Designing a minibinder for a bacterial carboxymuconolactone decarboxylase-like protein

The binder covers a mostly helical surface of a bacterial carboxymuconolactone decarboxylase-like domain-containing protein, where exposed hydrophobic side chains lie among basic and polar ones, with loops at the edges. The design has 63 residues and meets this surface with two helices and their connecting loop. All structures and outcomes here are in silico predictions, not measurements.

Target sequence: MARIPYFTAQDAKTDPNKLALLGKEPQMNIFKIVTHATYPIARKFITLPASVLINGKVDPILREMAIVRVGILCHSEYEVHQHLKVSRWVGMPEEKIAALTVGSTATVFSEVECLVLRFTEEMVQYYKVSDKTFNALSKHFSHEELVELSIAVGCYMMISIFLNTFEVDIEDQPLIP

Starting binder: EEDEEEAEELEEKLEEVFIKFANFLFILLEGDDNDGTREAYLKKFEKFKKESEEVIEAMRRVR

Each step makes mutations in the reference, meaning the best design so far, and is compared with it. All mutations are in the binder.

Step 1 is F18Y. Phe18, in the binder's first helix, lies against the target's Thr47, Ala50, Ser51, Ile54 and Asn55. On a quick computed pass, F18Y seems to help binding. Tyrosine keeps the ring contacts with Thr47 through Ile54 and adds a hydrogen bond to Asn55, so the hydroxyl probably suits the polar rim of this patch. Binder Arg38 also gains a hydrogen bond to the backbone of target Arg88. F18Y is carried forward.

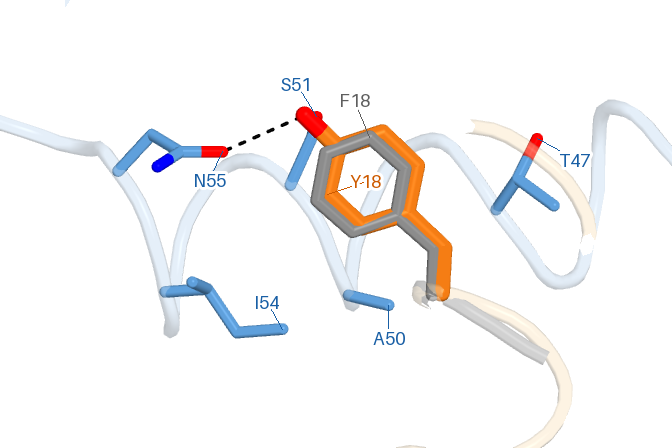
F18Y beside target Thr47, Ala50, Ser51, Ile54 and Asn55, with the old side chain gray, the new one orange and target residues blue. The close-ups each come from a single predicted structure, whose polar contacts are dashed; the text follows the consensus of the predictions, so the two can differ.

Step 2 is F26S, further along the same helix, where Phe26 touches the target's Met28, Ile30 and Phe31. Per the model, F26S probably enhances recognition of the target. Serine gives up Ile30 and Phe31 but stays against Met28 and hydrogen-bonds to its backbone. Binder Asn23 now reaches target Ala20 and Gly23, and binder Leu29 reaches Met28. A smaller side chain may let the helix settle closer to the target's loop. F26S joins the reference.

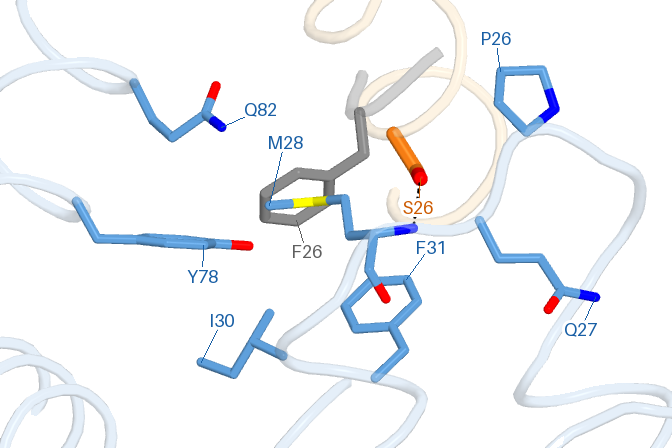
F26S with target Gln27, Met28, Ile30 and Phe31.

Step 3 is E15D. Glu15, in the first helix, rests against the target's Arg43 and Thr47, with a salt bridge to the former and a hydrogen bond to the latter. The predicted consequence of E15D is preserved binding. The shorter aspartate keeps the salt bridge but loses the hydrogen bond, and binder Glu12 loses its own bridge to Arg43. Charge seems to matter more here than reach. The reference keeps Glu15.

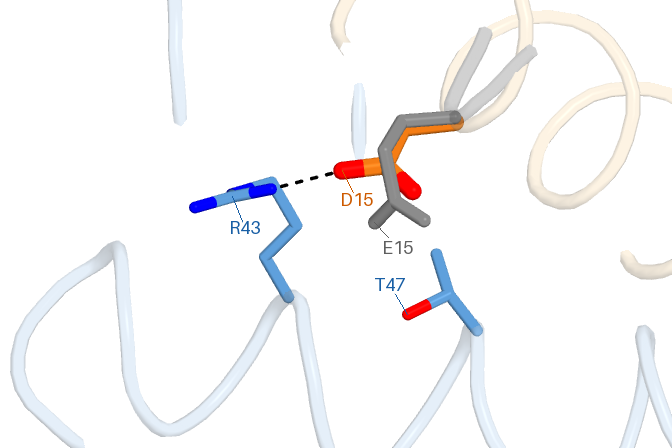
E15D facing target Arg43 and Thr47.

Step 4 is L29M. Leu29, near the end of the first helix, contacts the target's Met28, Gln82, Lys85 and Trp89 and has a backbone hydrogen bond with Lys85. In simulations of the complex, the L29M variant binds about as favorably as the reference. Methionine keeps all of this except the Met28 contact, suggesting that another hydrophobic chain of similar size can fill the space. Leu29 stays.

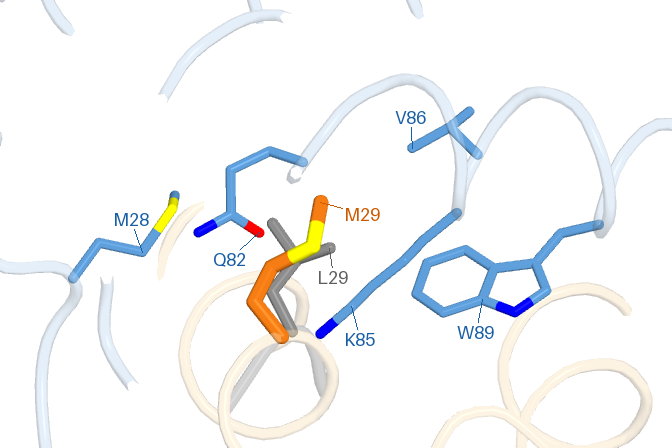
L29M among target Met28, Gln82, Lys85 and Trp89.

Step 5 is E15K, again replacing the glutamate that pairs with target Arg43 and hydrogen-bonds to Thr47. Scored against the reference, the E15K variant is predicted to bind far worse. The model cannot place it reliably on the target, so there are no new contacts to read. Since aspartate is tolerated, the likely cause is the charge reversal, which turns attraction to Arg43 into repulsion. The mutation is dropped.

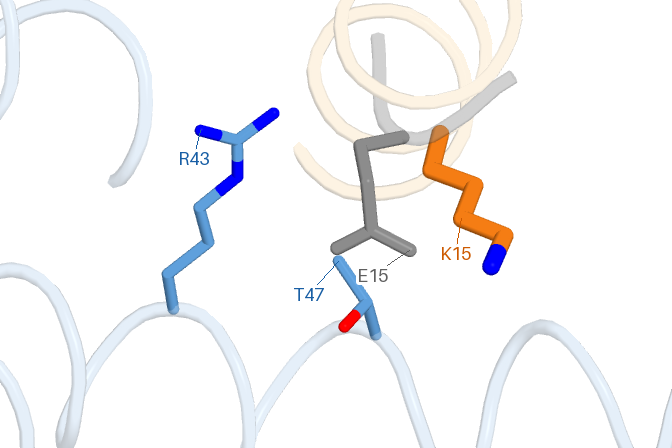
E15K laid onto the reference pose, near target Arg43 and Thr47.

Step 6 combines S26M and F45Y. Ser26 touches target Met28 and hydrogen-bonds to its backbone, while Phe45, in the binder's second helix, lies on target Leu53 and Ile54. Applied to the reference, the pair disfavors predicted binding. Met26 reaches Phe31 but lacks the hydrogen bond, Tyr45 only grazes Leu53 and Ile54, and binder Leu29 loses Met28. Renewed bulk at position 26 would fit the lesson of step 2, but either mutation could be responsible. Neither is kept.

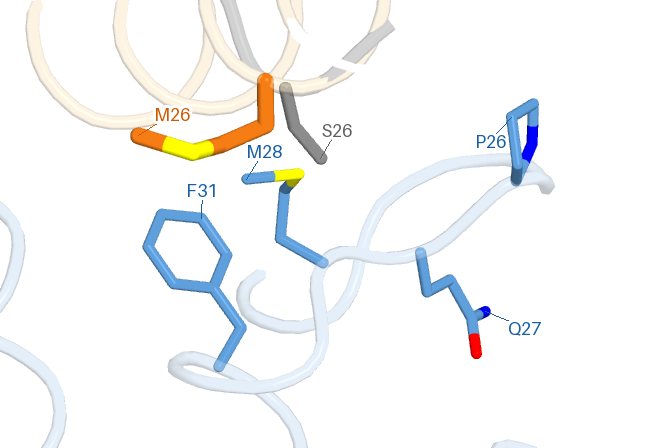
S26M with target Pro26, Gln27, Met28 and Phe31.

Step 7 is R38E. Arg38, in the second helix, leans on target Trp89 and hydrogen-bonds to the backbones of Arg88 and Trp89. A quick pass through the model suggests that R38E hurts binding severely. No dependable bound arrangement emerges. Arginine probably serves as a donor to backbone carbonyls at the end of this target helix, which glutamate would instead repel. Arg38 stays.

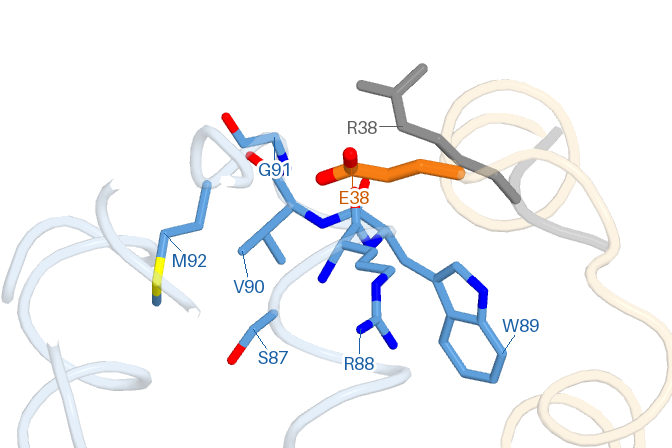
R38E superimposed on the reference pose, by target Arg88, Trp89, Val90 and Gly91.

Step 8 combines E12A and K49I. Glu12, in the first helix, forms a salt bridge with target Arg43, and Lys49, in the second, touches target Ile54. Per the model, the pair probably impairs recognition of the target, by a large margin. The variant's position on the target is uncertain. Removing an acid near Arg43 may contribute, but that bridge disappears without penalty in step 3, so the contacts do not settle the cause. Both are discarded.

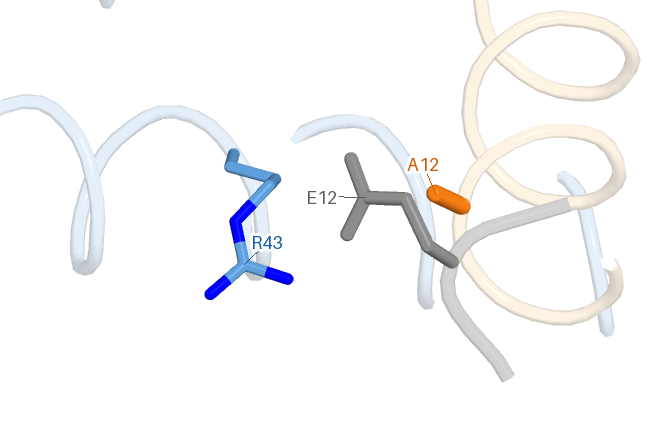
E12A opposite target Arg43.

Step 9 combines D33F and R38H. Asp33, in the binder's loop, forms a salt bridge with target Arg88 and a hydrogen bond with Trp89, and Arg38 engages the backbones of both. The computed consequence is greatly weakened binding. Phe33 lies against Arg88 and Trp89 without the polar bonds, and His38 still holds Trp89 but misses the Arg88 backbone. Binder Ser26 also loses its hydrogen bond, and Phe45 loses target Leu53. Ring contact seems a poor substitute for this polar network, though the two effects cannot be separated. The reference is unchanged.

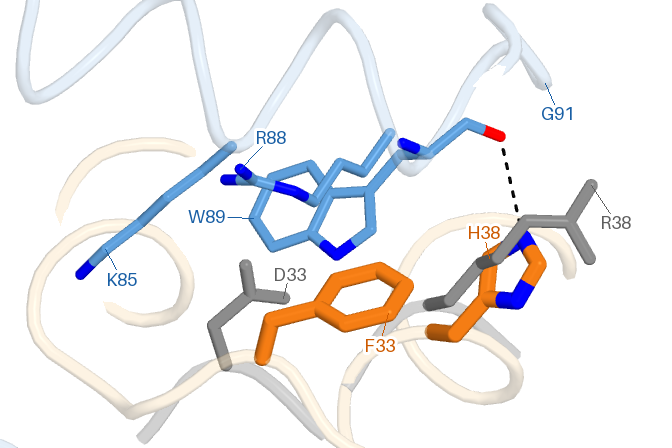
D33F and R38H around target Lys85, Arg88, Trp89 and Gly91.

Step 10 combines F21I and L29Q in the first helix. Phe21 covers the target's Ala50, Leu53 and Ile54, and Leu29 sits among target Met28, Gln82, Lys85 and Trp89. In simulations, this variant binds far less favorably than the reference. Ile21 retains only Ile54, and Gln29 leaves Trp89 and just brushes Gln82, Lys85 and Val86. Binder Ser26, Glu30 and Asp33 also lose interactions. Thinning both hydrophobic contacts at once plausibly loosens the interface, and neither mutation is kept.

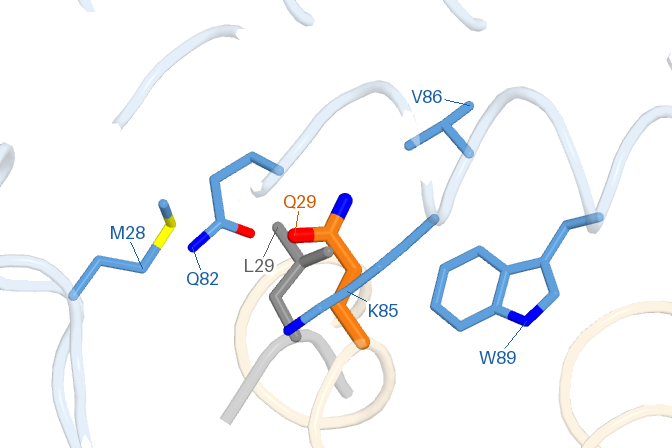
L29Q with target Met28, Gln82, Lys85, Val86 and Trp89.

Step 11 is F21L alone, replacing the ring that spans target Ala50, Leu53 and Ile54. Against the reference, the variant's modelled binding is judged far worse. Leucine holds Ala50 and Ile54 but falls short of Leu53, as isoleucine does. The patch appears to need the breadth of the ring, so the change at position 21 might explain much of step 10 too. Phe21 stays.

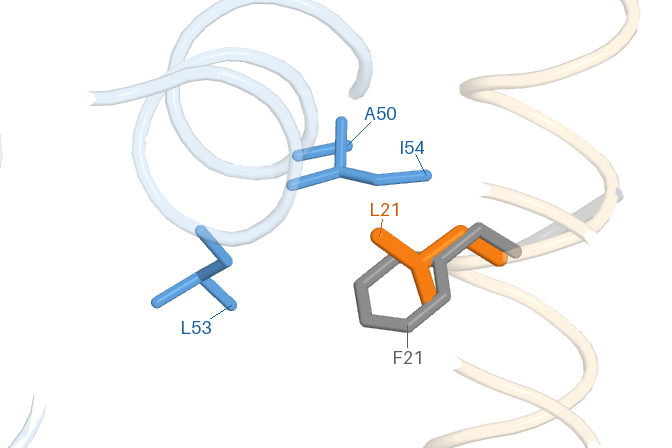
F21L over target Ala50, Leu53 and Ile54.

Step 12 combines I19H and Y41T. Ile19, in the first helix, contacts target Leu21 and Thr47, and Tyr41, in the second, rests on target Trp89. Applied to the reference, these mutations strongly disfavor computed binding. The model finds no trustworthy placement for the binder. Histidine brings polarity to a largely nonpolar contact and threonine is probably too short to cover Trp89, but the share of each is unknown. Both are dropped.

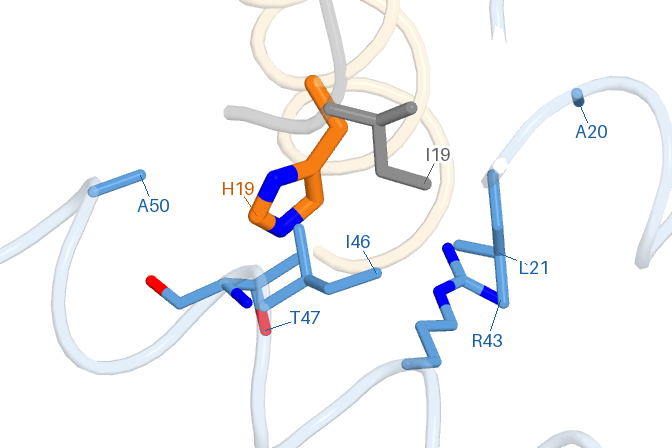
I19H overlaid on the reference pose, near target Leu21, Ile46 and Thr47.

Step 13 combines A22M and E30I in the first helix. Ala22 touches target Phe31, while Glu30 touches target Pro26 and sits close to the like-charged Glu171. On a quick computed pass, the pair seems to help binding. Met22 extends to Ile46 and Ala50, and Ile30 adds Gln27 and Met28 to its neighbors. Binder Asn23 and Ser26 shift their hydrogen bonds from the target's backbone to Gln27. Filling a hydrophobic gap and removing a repulsion are both plausible gains, and neither can be credited alone. Both enter the reference.

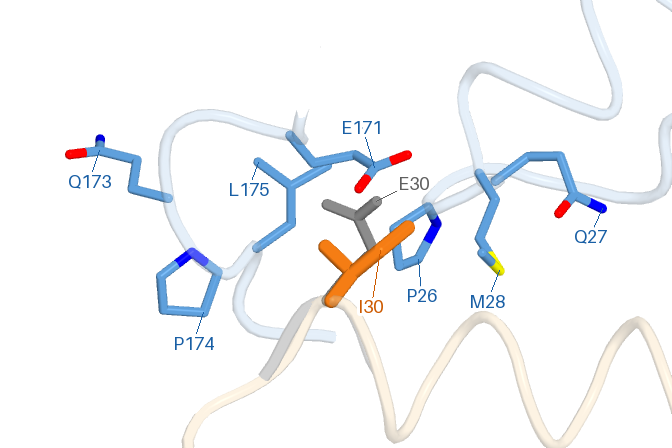
E30I among target Pro26, Gln27, Met28 and Glu171.

Step 14 combines N23H and F45A. Asn23, in the first helix, hydrogen-bonds to target Gln27, and Phe45 lies on target Leu53 and Ile54. Per the model, the pair probably leaves recognition of the target intact. His23 hydrogen-bonds to the backbone of target Leu21 and touches Leu22, Gly23 and Phe31, while Ala45 makes no lasting contact. Binder Ser26 loses Gln27, and Lys49 loses Ile54. Either histidine offsets the missing ring or the ring contributes little. Neither is adopted.

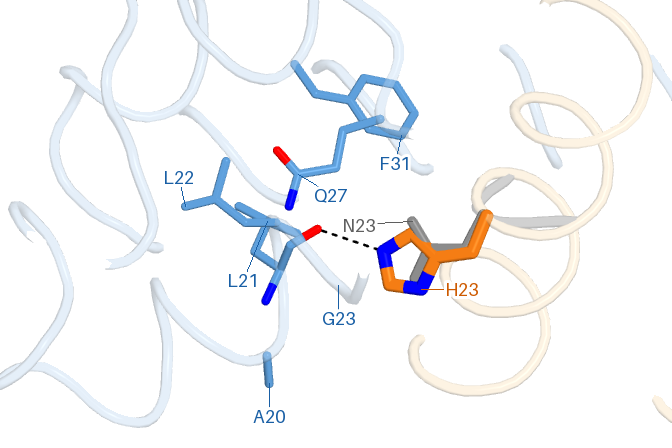
N23H, made together with F45A, near target Leu21, Leu22, Gly23, Gln27 and Phe31.

Step 15 is N23H alone, replacing the asparagine bonded to target Gln27. The predicted consequence is preserved binding. Histidine again finds the Leu21 backbone, Leu22 and Gly23, while binder Ser26 loses Gln27, apparently an even trade. Because the outcome is similar with or without F45A, the Phe45 ring seems dispensable, at least alongside His23. The reference keeps Asn23.

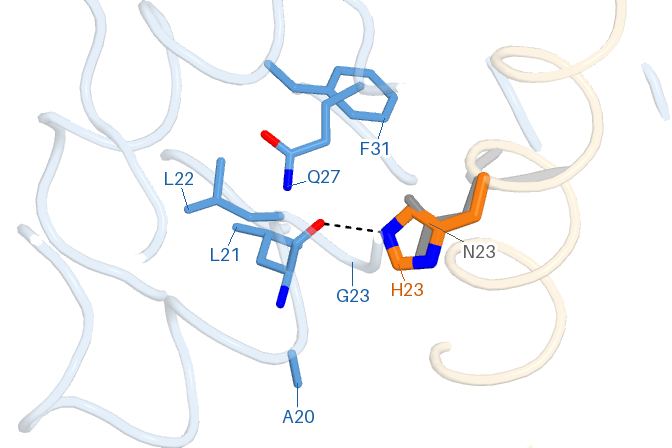
N23H alone, near target Leu21, Leu22, Gly23 and Gln27.

Step 16 is T37S. Thr37, in the second helix, touches target Trp89. In simulations, the T37S variant binds about as favorably as the reference. Serine keeps that contact, so threonine's methyl group probably adds little. Binder Asp33 gains a salt bridge to target Arg88 and contact with Lys85, and Asn23 bonds to the Ala20 backbone, without a clear net benefit. Thr37 stays.

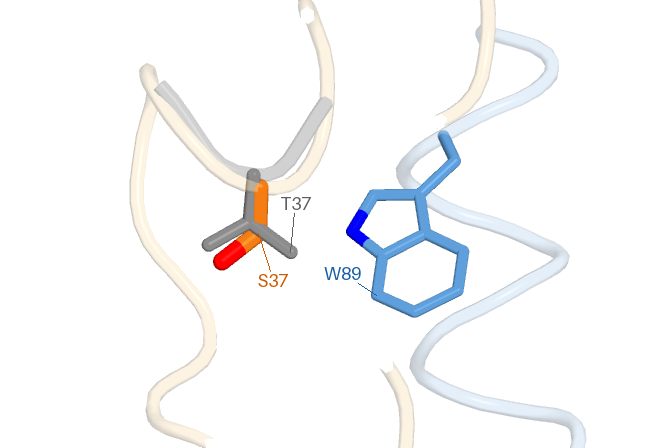
T37S next to target Trp89.

The best design overall is the reference from step 13, carrying F18Y, A22M, F26S and E30I. It is predicted to bind far better than the starting design, with a confidently modelled interface.

Final binder: EEDEEEAEELEEKLEEVYIKFMNFLSILLIGDDNDGTREAYLKKFEKFKKESEEVIEAMRRVR

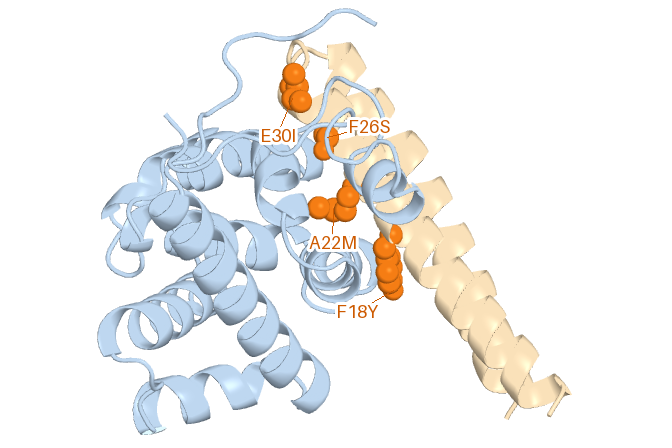
The final complex, with the target pale blue, the binder pale orange and side chains that differ from the start as orange spheres.

On the target's Ala50, Leu53 and Ile54 patch, the predictions favor phenylalanine at binder position 21, with tyrosine at 18 reaching the polar Asn55. They favor an acid at 15, either glutamate or aspartate, opposite target Arg43. Around target Trp89 they favor arginine at 38 for backbone hydrogen bonds, with leucine or methionine at 29. Toward the target's Pro26 to Phe31 stretch they favor a small polar serine at 26 and, as a pair, methionine at 22 and isoleucine at 30. Binder Glu12, Ile19, Asp33, Tyr41 and Lys49 are prudent to keep, though each is changed only in combination, while positions 23, 37 and 45 allow some latitude. The changes to avoid, by these predictions, are charge reversal at 15 or 38, a smaller aliphatic side chain at 21, and a bulky ring at 26.